Q: The target is a BLUF domain-containing protein from unclassified Alphaproteobacteria.

Target sequence: MQEDFIQLLYLSNAKPELKQAELDRILEVSRKNNPSRDITGLLVFANGVFIQVLEGPSSEVTNLFETICDDTRHQEVAMLGEYVGQERIFSKWSMGFLQSTFDELTRITDSPNMIGRDDVLSLLSNDETEAVRFLKKFTKYVE

Starting minibinder: GPRRYVVVRLTPGLGDFLAALIAALAVPEPERRIARELRRRQRAYERELEADPDVTEAERQVFRMLKGHADAYLEEFEELEREARQ

Predicted complex (target, then binder):
């Protein structure tokens, strides 16, 4: 049975003083669960703000987003867009992760190869969705 | 159960403000150029919301949350500039 492929973009406010270990657990669970659901995406954490793109079958993305909304490690979840019929952008990652802090930058770790800001820009060069257009704006500021 | 999220329009103003905020937080130290751009885009999004008769409370709440993060960056930048002048 064929199902719509969607991309869902949201932002949220991380709880005050969210610890690195909690971020690591978020990624660990995502990477464990996403492949069997055919979900890929990118999670950005920048000084208390989460921004995430989820892509995959509509039912799986929607169910995951509902679980994310119930997660107590953040609040004030705002869905910015839901896009149908686009090509998969993050096919290499069950969940990519980009973190920036004042002290250090944590690279996306789903692949055995480390990827940085330039690698994210390369993946976003194909501007096929509002999520991609938004992420391209983000990465232009770091050049 | 009841929804635990809001829906917020991704307008050009919001996209620009978010991009500047994330870029500002992606560098190791606050910079004057980035601080000016962040302040400019924050004000532009604020004006966009003030001018919009259909603005929602959810959009105001997201602006306030993002403004909090932007203000923290700008305050840190101003503190670093004061220390450099001493």
């Amino acid at each position: 049975m064929q199902e719509d492929f969607i991309q869902l973009l949201y932002l949220s406010n991380a709880k005050p003083e969210l610890k690195q270990a909690e971020l690591d657990r978020i990624l660990e669970v995502s990477r464990k669960n996403n492949p069997s659901r055919d979900i890929t995406g990118l999670l950005v954490f920048a000084n208390g703000v989460f921004i995430q793109v989820l892509e995959g079958p509509s039912s799986e993305v929607t169910n995951l987003f509902e679980t994310i909304c119930d997660d107590t490690r953040h609040q004030e979840v705002a869905m910015l867009g839901e896009y149908v019929g686009q090509e998969r952008i993050f096919s290499k990652w069950s969940m990519g992760f980009l973190q920036s802090t004042f002290d250090e930058l944590t690279r996306i770790t789903d692949s055995p190869n480390m990827i940085g800001r330039d690698d994210v820009l390369s993946l976003l060069s194909n501007d096929e969705t509002e999520a991609v257009r938004f992420l391209k704006k983000f990465t232009k500021y770091v050049e | 159960g009841p929804r635990r999220y809001v829906v917020v329009r991704l307008t050009p103003g919001l996209g620009d403000f978010l991009a500047a905020l994330i870029a500002a937080l992606a560098v190791p130290e606050p910079e004057r150029r980035i601080a000016r751009e962040l302040r400019r885009r924050q004000r532009a999004y604020e004006r966009e919301l003030e001018a919009d008769p259909d603005v929602t409370e959810a959009e105001r709440q997201v602006f306030r949350m993002l403004k909090g993060h932007a203000d923290a960056y700008l305050e840190e930048f101003e503190e670093l500039e004061r220390e450099a002048r001493q």

A: All structures and binding outcomes discussed here are computed, not measured.

Q: The first trial is Leu10Met/Leu14Phe/Ile22Lys. Binder Leu10 rests on target Leu80, which Leu14 grazes, and Ile22 sits against target Ile51 and Phe138. What happens?

A: It ranks far worse than the start, which remains the reference, the best design so far. No reliable pose emerges. Putting a charged lysine among hydrophobic side chains is a likely cause, though the swaps aren't tested separately.

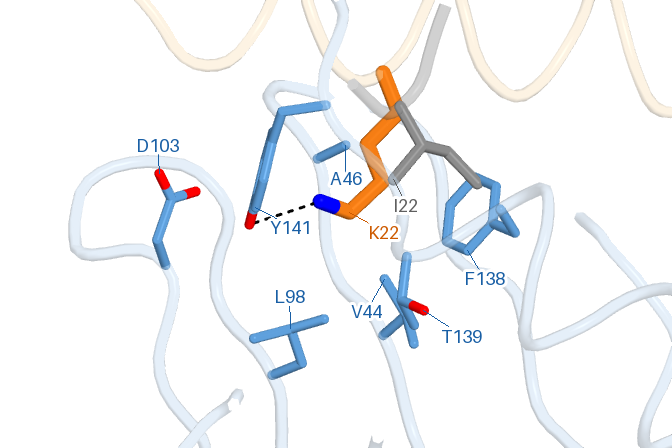
Ile22Lys near target Val44, Ala46 and Phe138, with the old side chain gray, the new one orange and target residues blue. The close-ups each come from a single predicted structure, whose polar contacts are dashed; the text counts only contacts that most of the models share.

Q: What about Tyr5Phe/Asp16Ser? Binder Tyr5 lies against target Phe65, Cys69, Val77 and Met79, while Asp16 forms a salt bridge with target Lys137.

A: Predicted binding is weaker. Phe5 keeps the same partners, but Ser16 loses the bridge, and binder Ala19 and Ala23 leave target Tyr141. The bridge may help position the binder's first helix.

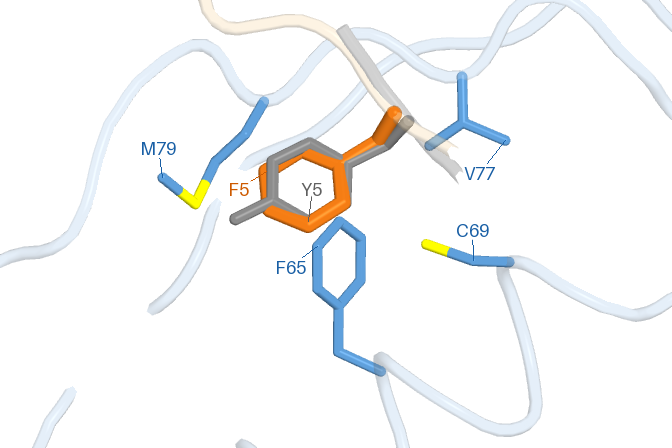
Tyr5Phe among target Phe65, Cys69, Val77 and Met79.

Q: Arg4Tyr/Tyr5Trp changes that same tyrosine and its loop neighbor, which pairs with target Asp70. How does it rank?

A: Far worse. Tyr4 takes over target Phe65 and Cys69, while Trp5 moves to target Glu76 and Val77. The pose shifts and the bridge to target Lys137 breaks, suggesting that the two bulky rings don't fit the original arrangement.

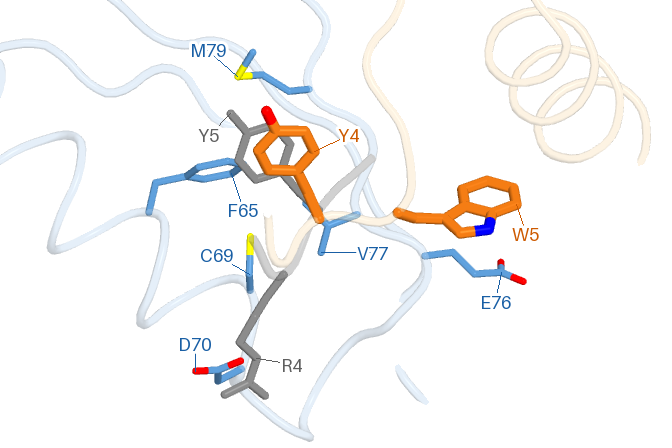
Arg4Tyr/Tyr5Trp near target Phe65, Cys69, Asp70, Glu76 and Val77.

Q: And Leu14Trp/Glu37Lys/Met65Asn? Binder Leu14 and Glu37 skim target Leu80 and Tyr141 respectively, and Met65 leans on target Asn13.

A: This ranks worse, although Trp14 and Lys37 settle onto those partners and Asn65 hydrogen-bonds to target Glu76. Contacts elsewhere come and go, offering no clear explanation.

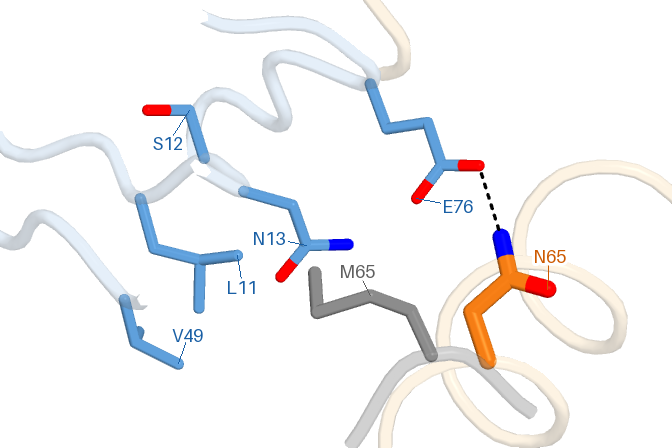
Met65Asn beside target Leu11, Asn13 and Glu76.

Q: Arg4Leu/Glu37Asp replaces the bridge to target Asp70 and shortens the glutamate near target Tyr141. What follows?

A: It is predicted to bind more weakly. Leu4 rests against target Cys69 and Asp70, Asp37 has no lasting contact, and binder Arg41 loses its hydrogen bond to target Tyr141. Either swap could be responsible.

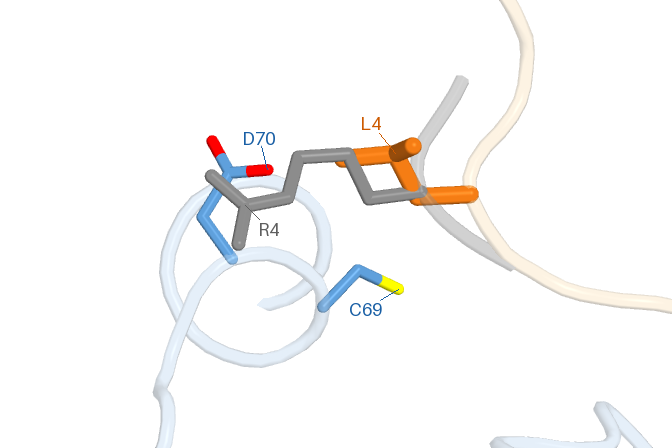
Arg4Leu beside target Cys69 and Asp70.

Q: How about Leu10Gly/Ala19Met/Met65Glu? Binder Leu10 meets target Leu80, Met65 meets target Asn13, and Ala19 nestles against target Lys137, Phe138 and Tyr141.

A: The design ranks far worse and cannot be placed reliably. Methionine may be too large for alanine's spot against the target helix, though the flexible glycine or new charge could also hurt.

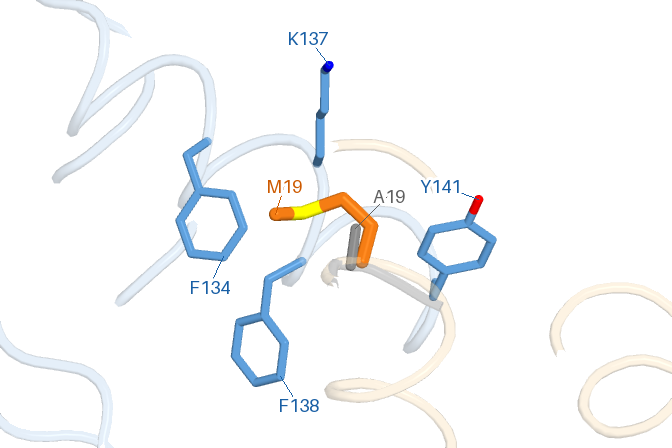
Ala19Met, overlaid on the reference pose, with target Phe134, Lys137, Phe138 and Tyr141.

Q: In Arg4Thr/Gly15Asn/Ala23Leu, the arginine changes again, along with Gly15, near target Phe134 and Lys137, and Ala23, against target Tyr141. The result?

A: It ranks worse. Thr4 hydrogen-bonds to the backbone of target Cys69, but Asn15 and Leu23 make only glancing contacts, and binder Ala19 loses target Tyr141. Larger side chains may hold the first helix away.

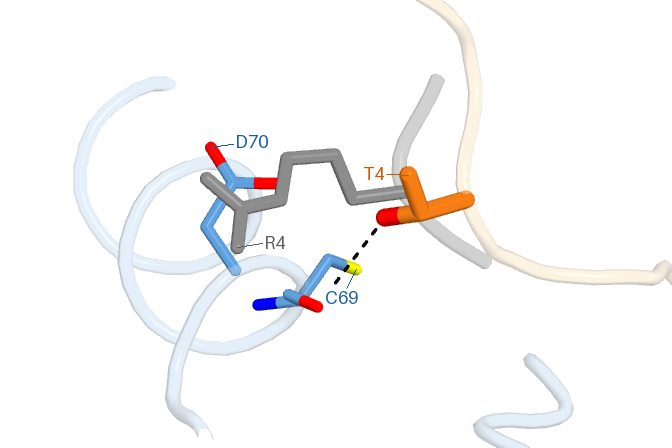
Arg4Thr beside target Cys69 and Asp70.

Q: What does Arg4Ala/Glu76Lys do? Binder Arg4 pairs with target Asp70, and the binder's Glu76 touches target Phe102.

A: The ranking is about the same, so the reference stays. Ala4 only brushes the target and Lys76 has no stable partner. The Arg4 bridge seems dispensable, unless the swaps offset each other.

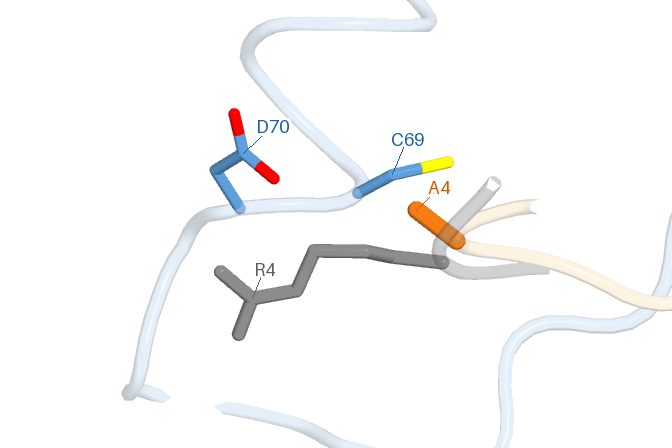
Arg4Ala beside target Cys69 and Asp70.

Q: Next is Asp16Tyr/Val27Arg/Pro28Leu. Binder Asp16 bridges to target Lys137; in the following loop, Val27 has no regular partner and Pro28 grazes target Phe102.

A: Predicted binding is far weaker, with no dependable pose. As with Asp16Ser, losing the bridge may contribute, but replacing proline could also reshape the loop.

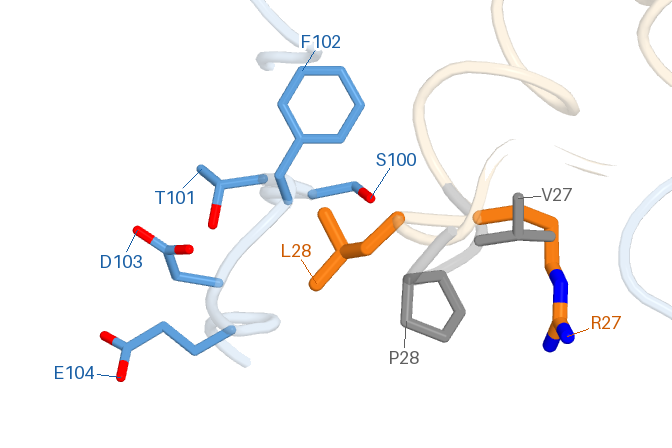
Val27Arg/Pro28Leu, overlaid on the reference pose, near target Ser100 through Glu104.

Q: And Ala20Val/Glu76Arg? Binder Ala20 just reaches target Tyr141, while binder Glu76 lies against target Phe102.

A: This ranks better and becomes the reference. Val20 packs against target Tyr141, while Arg76 has no lasting contact and binder Arg41 loses its hydrogen bond. Valine's extra nonpolar surface plausibly helps, though neither swap is isolated.

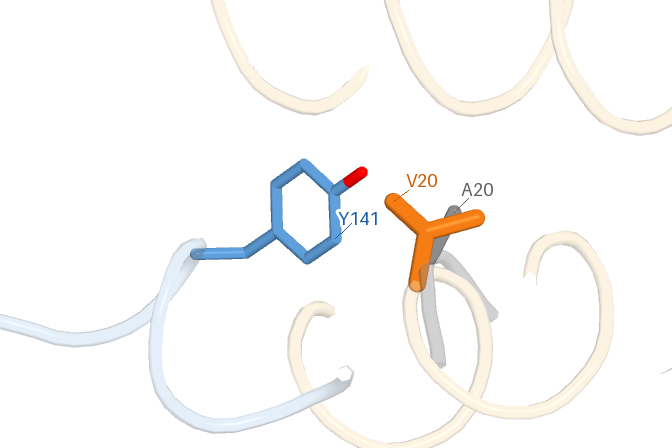
Ala20Val beside target Tyr141.

Q: What about Leu10Phe/Ile22Met/Val55Ala? Binder Leu10 touches target Leu80, Ile22 now touches target Val49 and Ile51, and Val55 has no consistent contact.

A: It is predicted to bind more tightly, and all three swaps carry forward. Phe10 reaches target Leu9, Leu80, Glu130 and Phe134. Met22 spreads over target Val44, Ala46, Val49, Ile51 and Phe138, while Ala55 stays unengaged. The broad ring and flexible methionine probably fill the hydrophobic space between the target's strands and helix more fully.

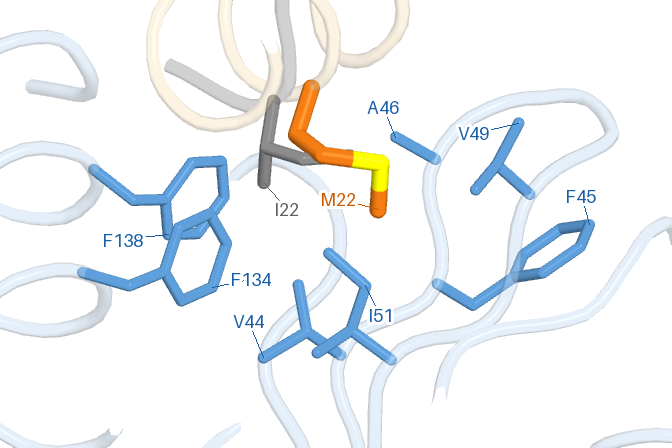
Ile22Met among target Val44, Ala46, Val49, Ile51 and Phe138.

Q: Tyr5Arg/Val8Ile/Met22Ile reverses that methionine swap, replaces the ring against target Phe65, and alters Val8, whose backbone pairs with target Met79. How does it fare?

A: It ranks far worse, without a trustworthy pose. Arginine probably suits the nonpolar patch around binder position 5 poorly, and methionine's reach may be missed.

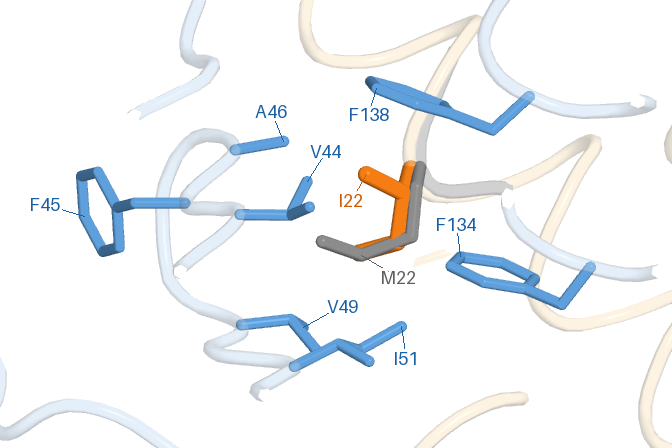
Met22Ile, overlaid on the reference pose, with target Ala46, Val49, Ile51 and Phe138.

Q: And Glu37Leu/Val62Ala? Binder Glu37 lightly touches target Tyr141, and Val62, in the third helix, rests on target Leu11.

A: Much weaker binding is predicted. Leu37 lies against the tyrosine, but Ala62 no longer reaches the leucine. A gap over the target's strand could explain it, as could losing glutamate's polar end.

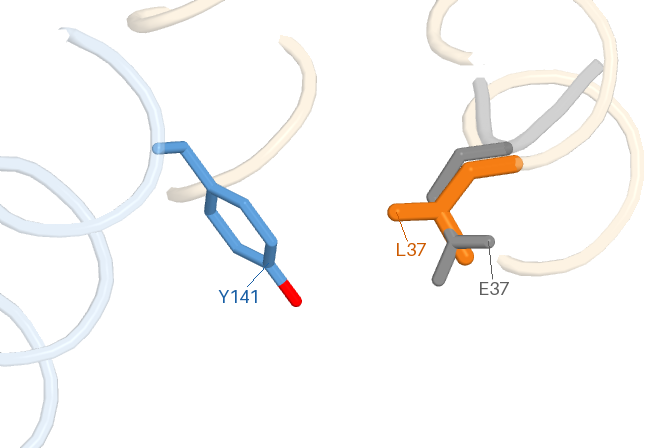
Glu37Leu beside target Tyr141.

Q: In Ile34Leu/Lys67Arg/Glu83Arg, only binder Ile34 has a consistent partner, target Tyr141. What happens?

A: The design ranks better and is the new reference. Leu34 merely grazes the tyrosine and neither arginine engages the target, so the contacts don't explain the gain.

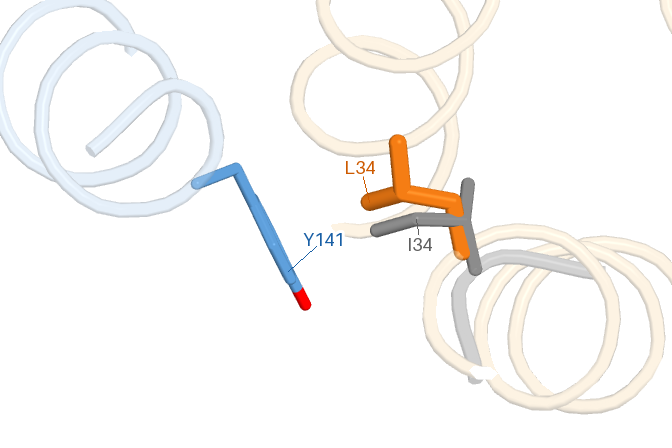
Ile34Leu beside target Tyr141.

Q: What of Arg3Tyr/Glu37Leu/Met65Val? Binder Arg3 is unengaged, Glu37 now hydrogen-bonds to target Tyr141, and Met65 touches target Asn13 and Glu76.

A: That ranks far worse. Tyr3 finds no partner, Leu37 keeps the packing without the hydrogen bond, and Val65 retains only target Asn13. Both Glu37Leu trials also lose binder position 62's contact with target Leu11, so the cause remains ambiguous.

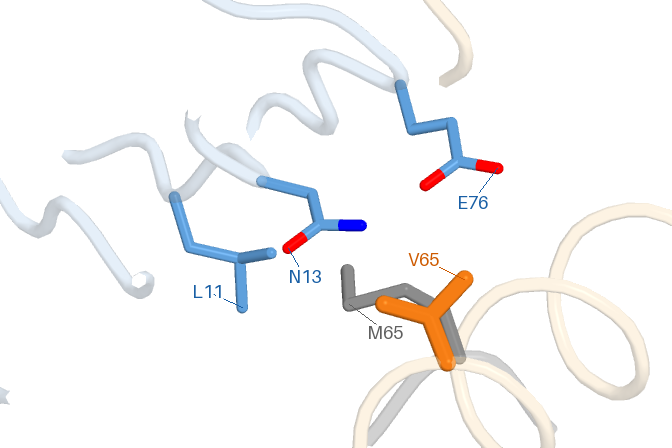
Met65Val near target Leu11, Asn13 and Glu76.

Q: Phe10Tyr/Ala23Asp/Arg33Ser alters the ring against target Leu9, Leu80, Glu130 and Phe134. Binder Ala23 touches target Phe138 and Tyr141, and Arg33 skims the latter. The outcome?

A: It is predicted to bind more weakly. Tyr10 keeps only target Phe134, while Asp23 leaves target Phe138 and hydrogen-bonds to the backbone of target Val142. Polar groups may be costly on this largely nonpolar surface.

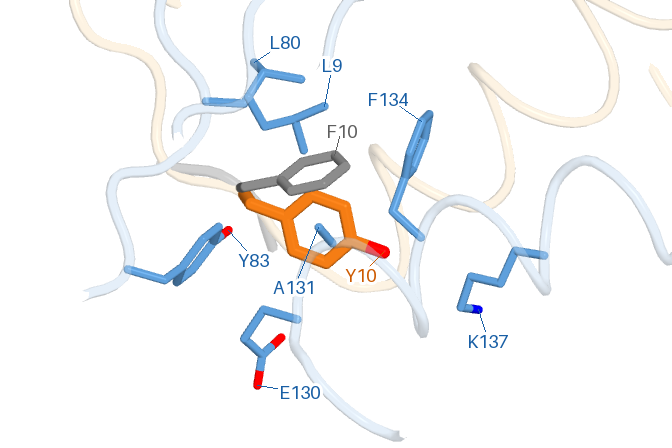
Phe10Tyr among target Leu9, Leu80, Glu130 and Phe134.

Q: How about Phe10Leu/Val20Ile/Met22Ala? Besides that same ring, it changes Val20, on target Tyr141, and Met22, on target Ala46, Val49, Ile51 and Phe138.

A: It ranks far worse. Ile20 keeps the tyrosine, but Leu10 retains only target Leu80, and Ala22 only target Phe138. The smaller side chains probably leave both hydrophobic sites underfilled.

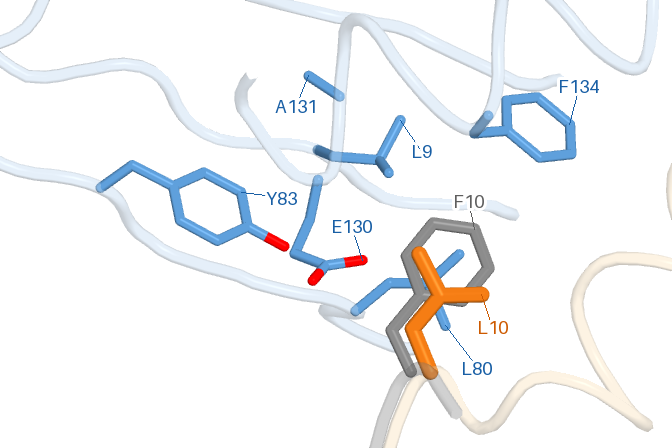
Phe10Leu among target Leu9, Leu80, Glu130 and Phe134.

Q: And Ala26Gly/His69Tyr? Binder Ala26 touches target Ser100, while His69 hydrogen-bonds to target Asn13 and lies against target Gly48 and Val49.

A: Predicted binding is far weaker, and no convincing pose appears. Tyrosine may not fit histidine's hydrogen-bonding geometry, and glycine may loosen the first helix.

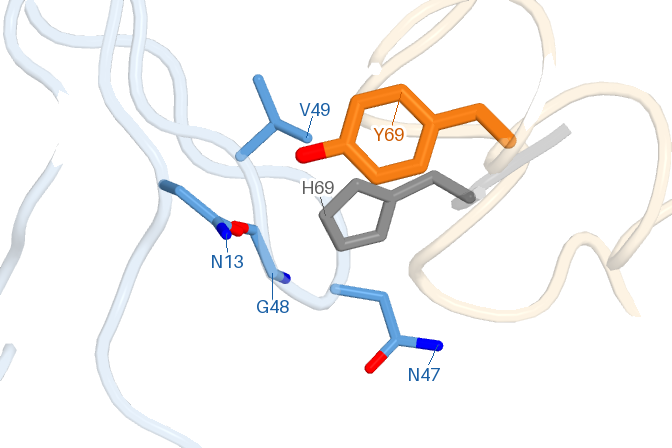
His69Tyr, overlaid on the reference pose, with target Asn13, Asn47, Gly48 and Val49.

Q: Which design is best overall?

A: The one carrying Leu10Phe/Ala20Val/Ile22Met/Ile34Leu/Val55Ala/Lys67Arg/Glu76Arg/Glu83Arg. It ranks far better than the start, and its interface is predicted with confidence.

Its sequence: GPRRYVVVRFTPGLGDFLAVLMAALAVPEPERRLARELRRRQRAYERELEADPDATEAERQVFRMLRGHADAYLERFEELERRARQ

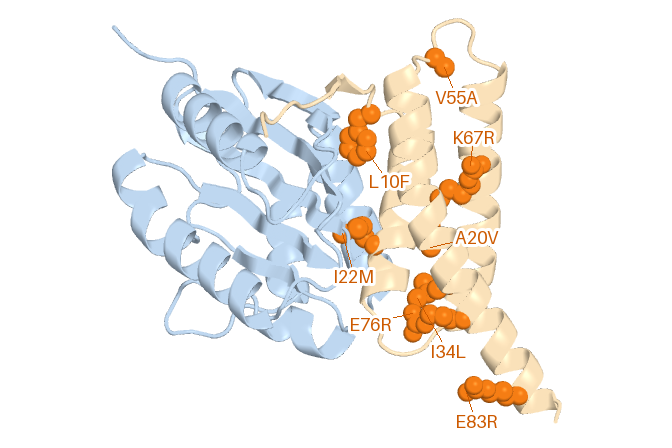
The final complex, with the target pale blue, the binder pale orange and side chains that differ from the start as orange spheres.

Q: What does this target want from a binder?

A: The predictions favor well-fitted nonpolar side chains between its strands and helix: binder Phe10 against target Leu9, Leu80 and Phe134, and binder Met22 against target Ala46, Val49, Ile51 and Phe138. Around target Tyr141, they favor small alanines at binder positions 19 and 23, with valine at 20. Binder Tyr5 covers the patch around target Phe65, binder Val6 and Val8 pair with the target's backbone, and binder Leu18 and Val62 cover target Leu11.

The favored polar links join binder Asp16, Glu37 and His69 to target Lys137, Tyr141 and Asn13 respectively, with binder Met65 also against that asparagine. Since swaps come in groups, individual preferences are inferences. Still, the predictions favor keeping those links and avoiding charge at binder positions 5, 22 and 23, bulk at 19 and 23, and smaller side chains at 10, 22 and 62.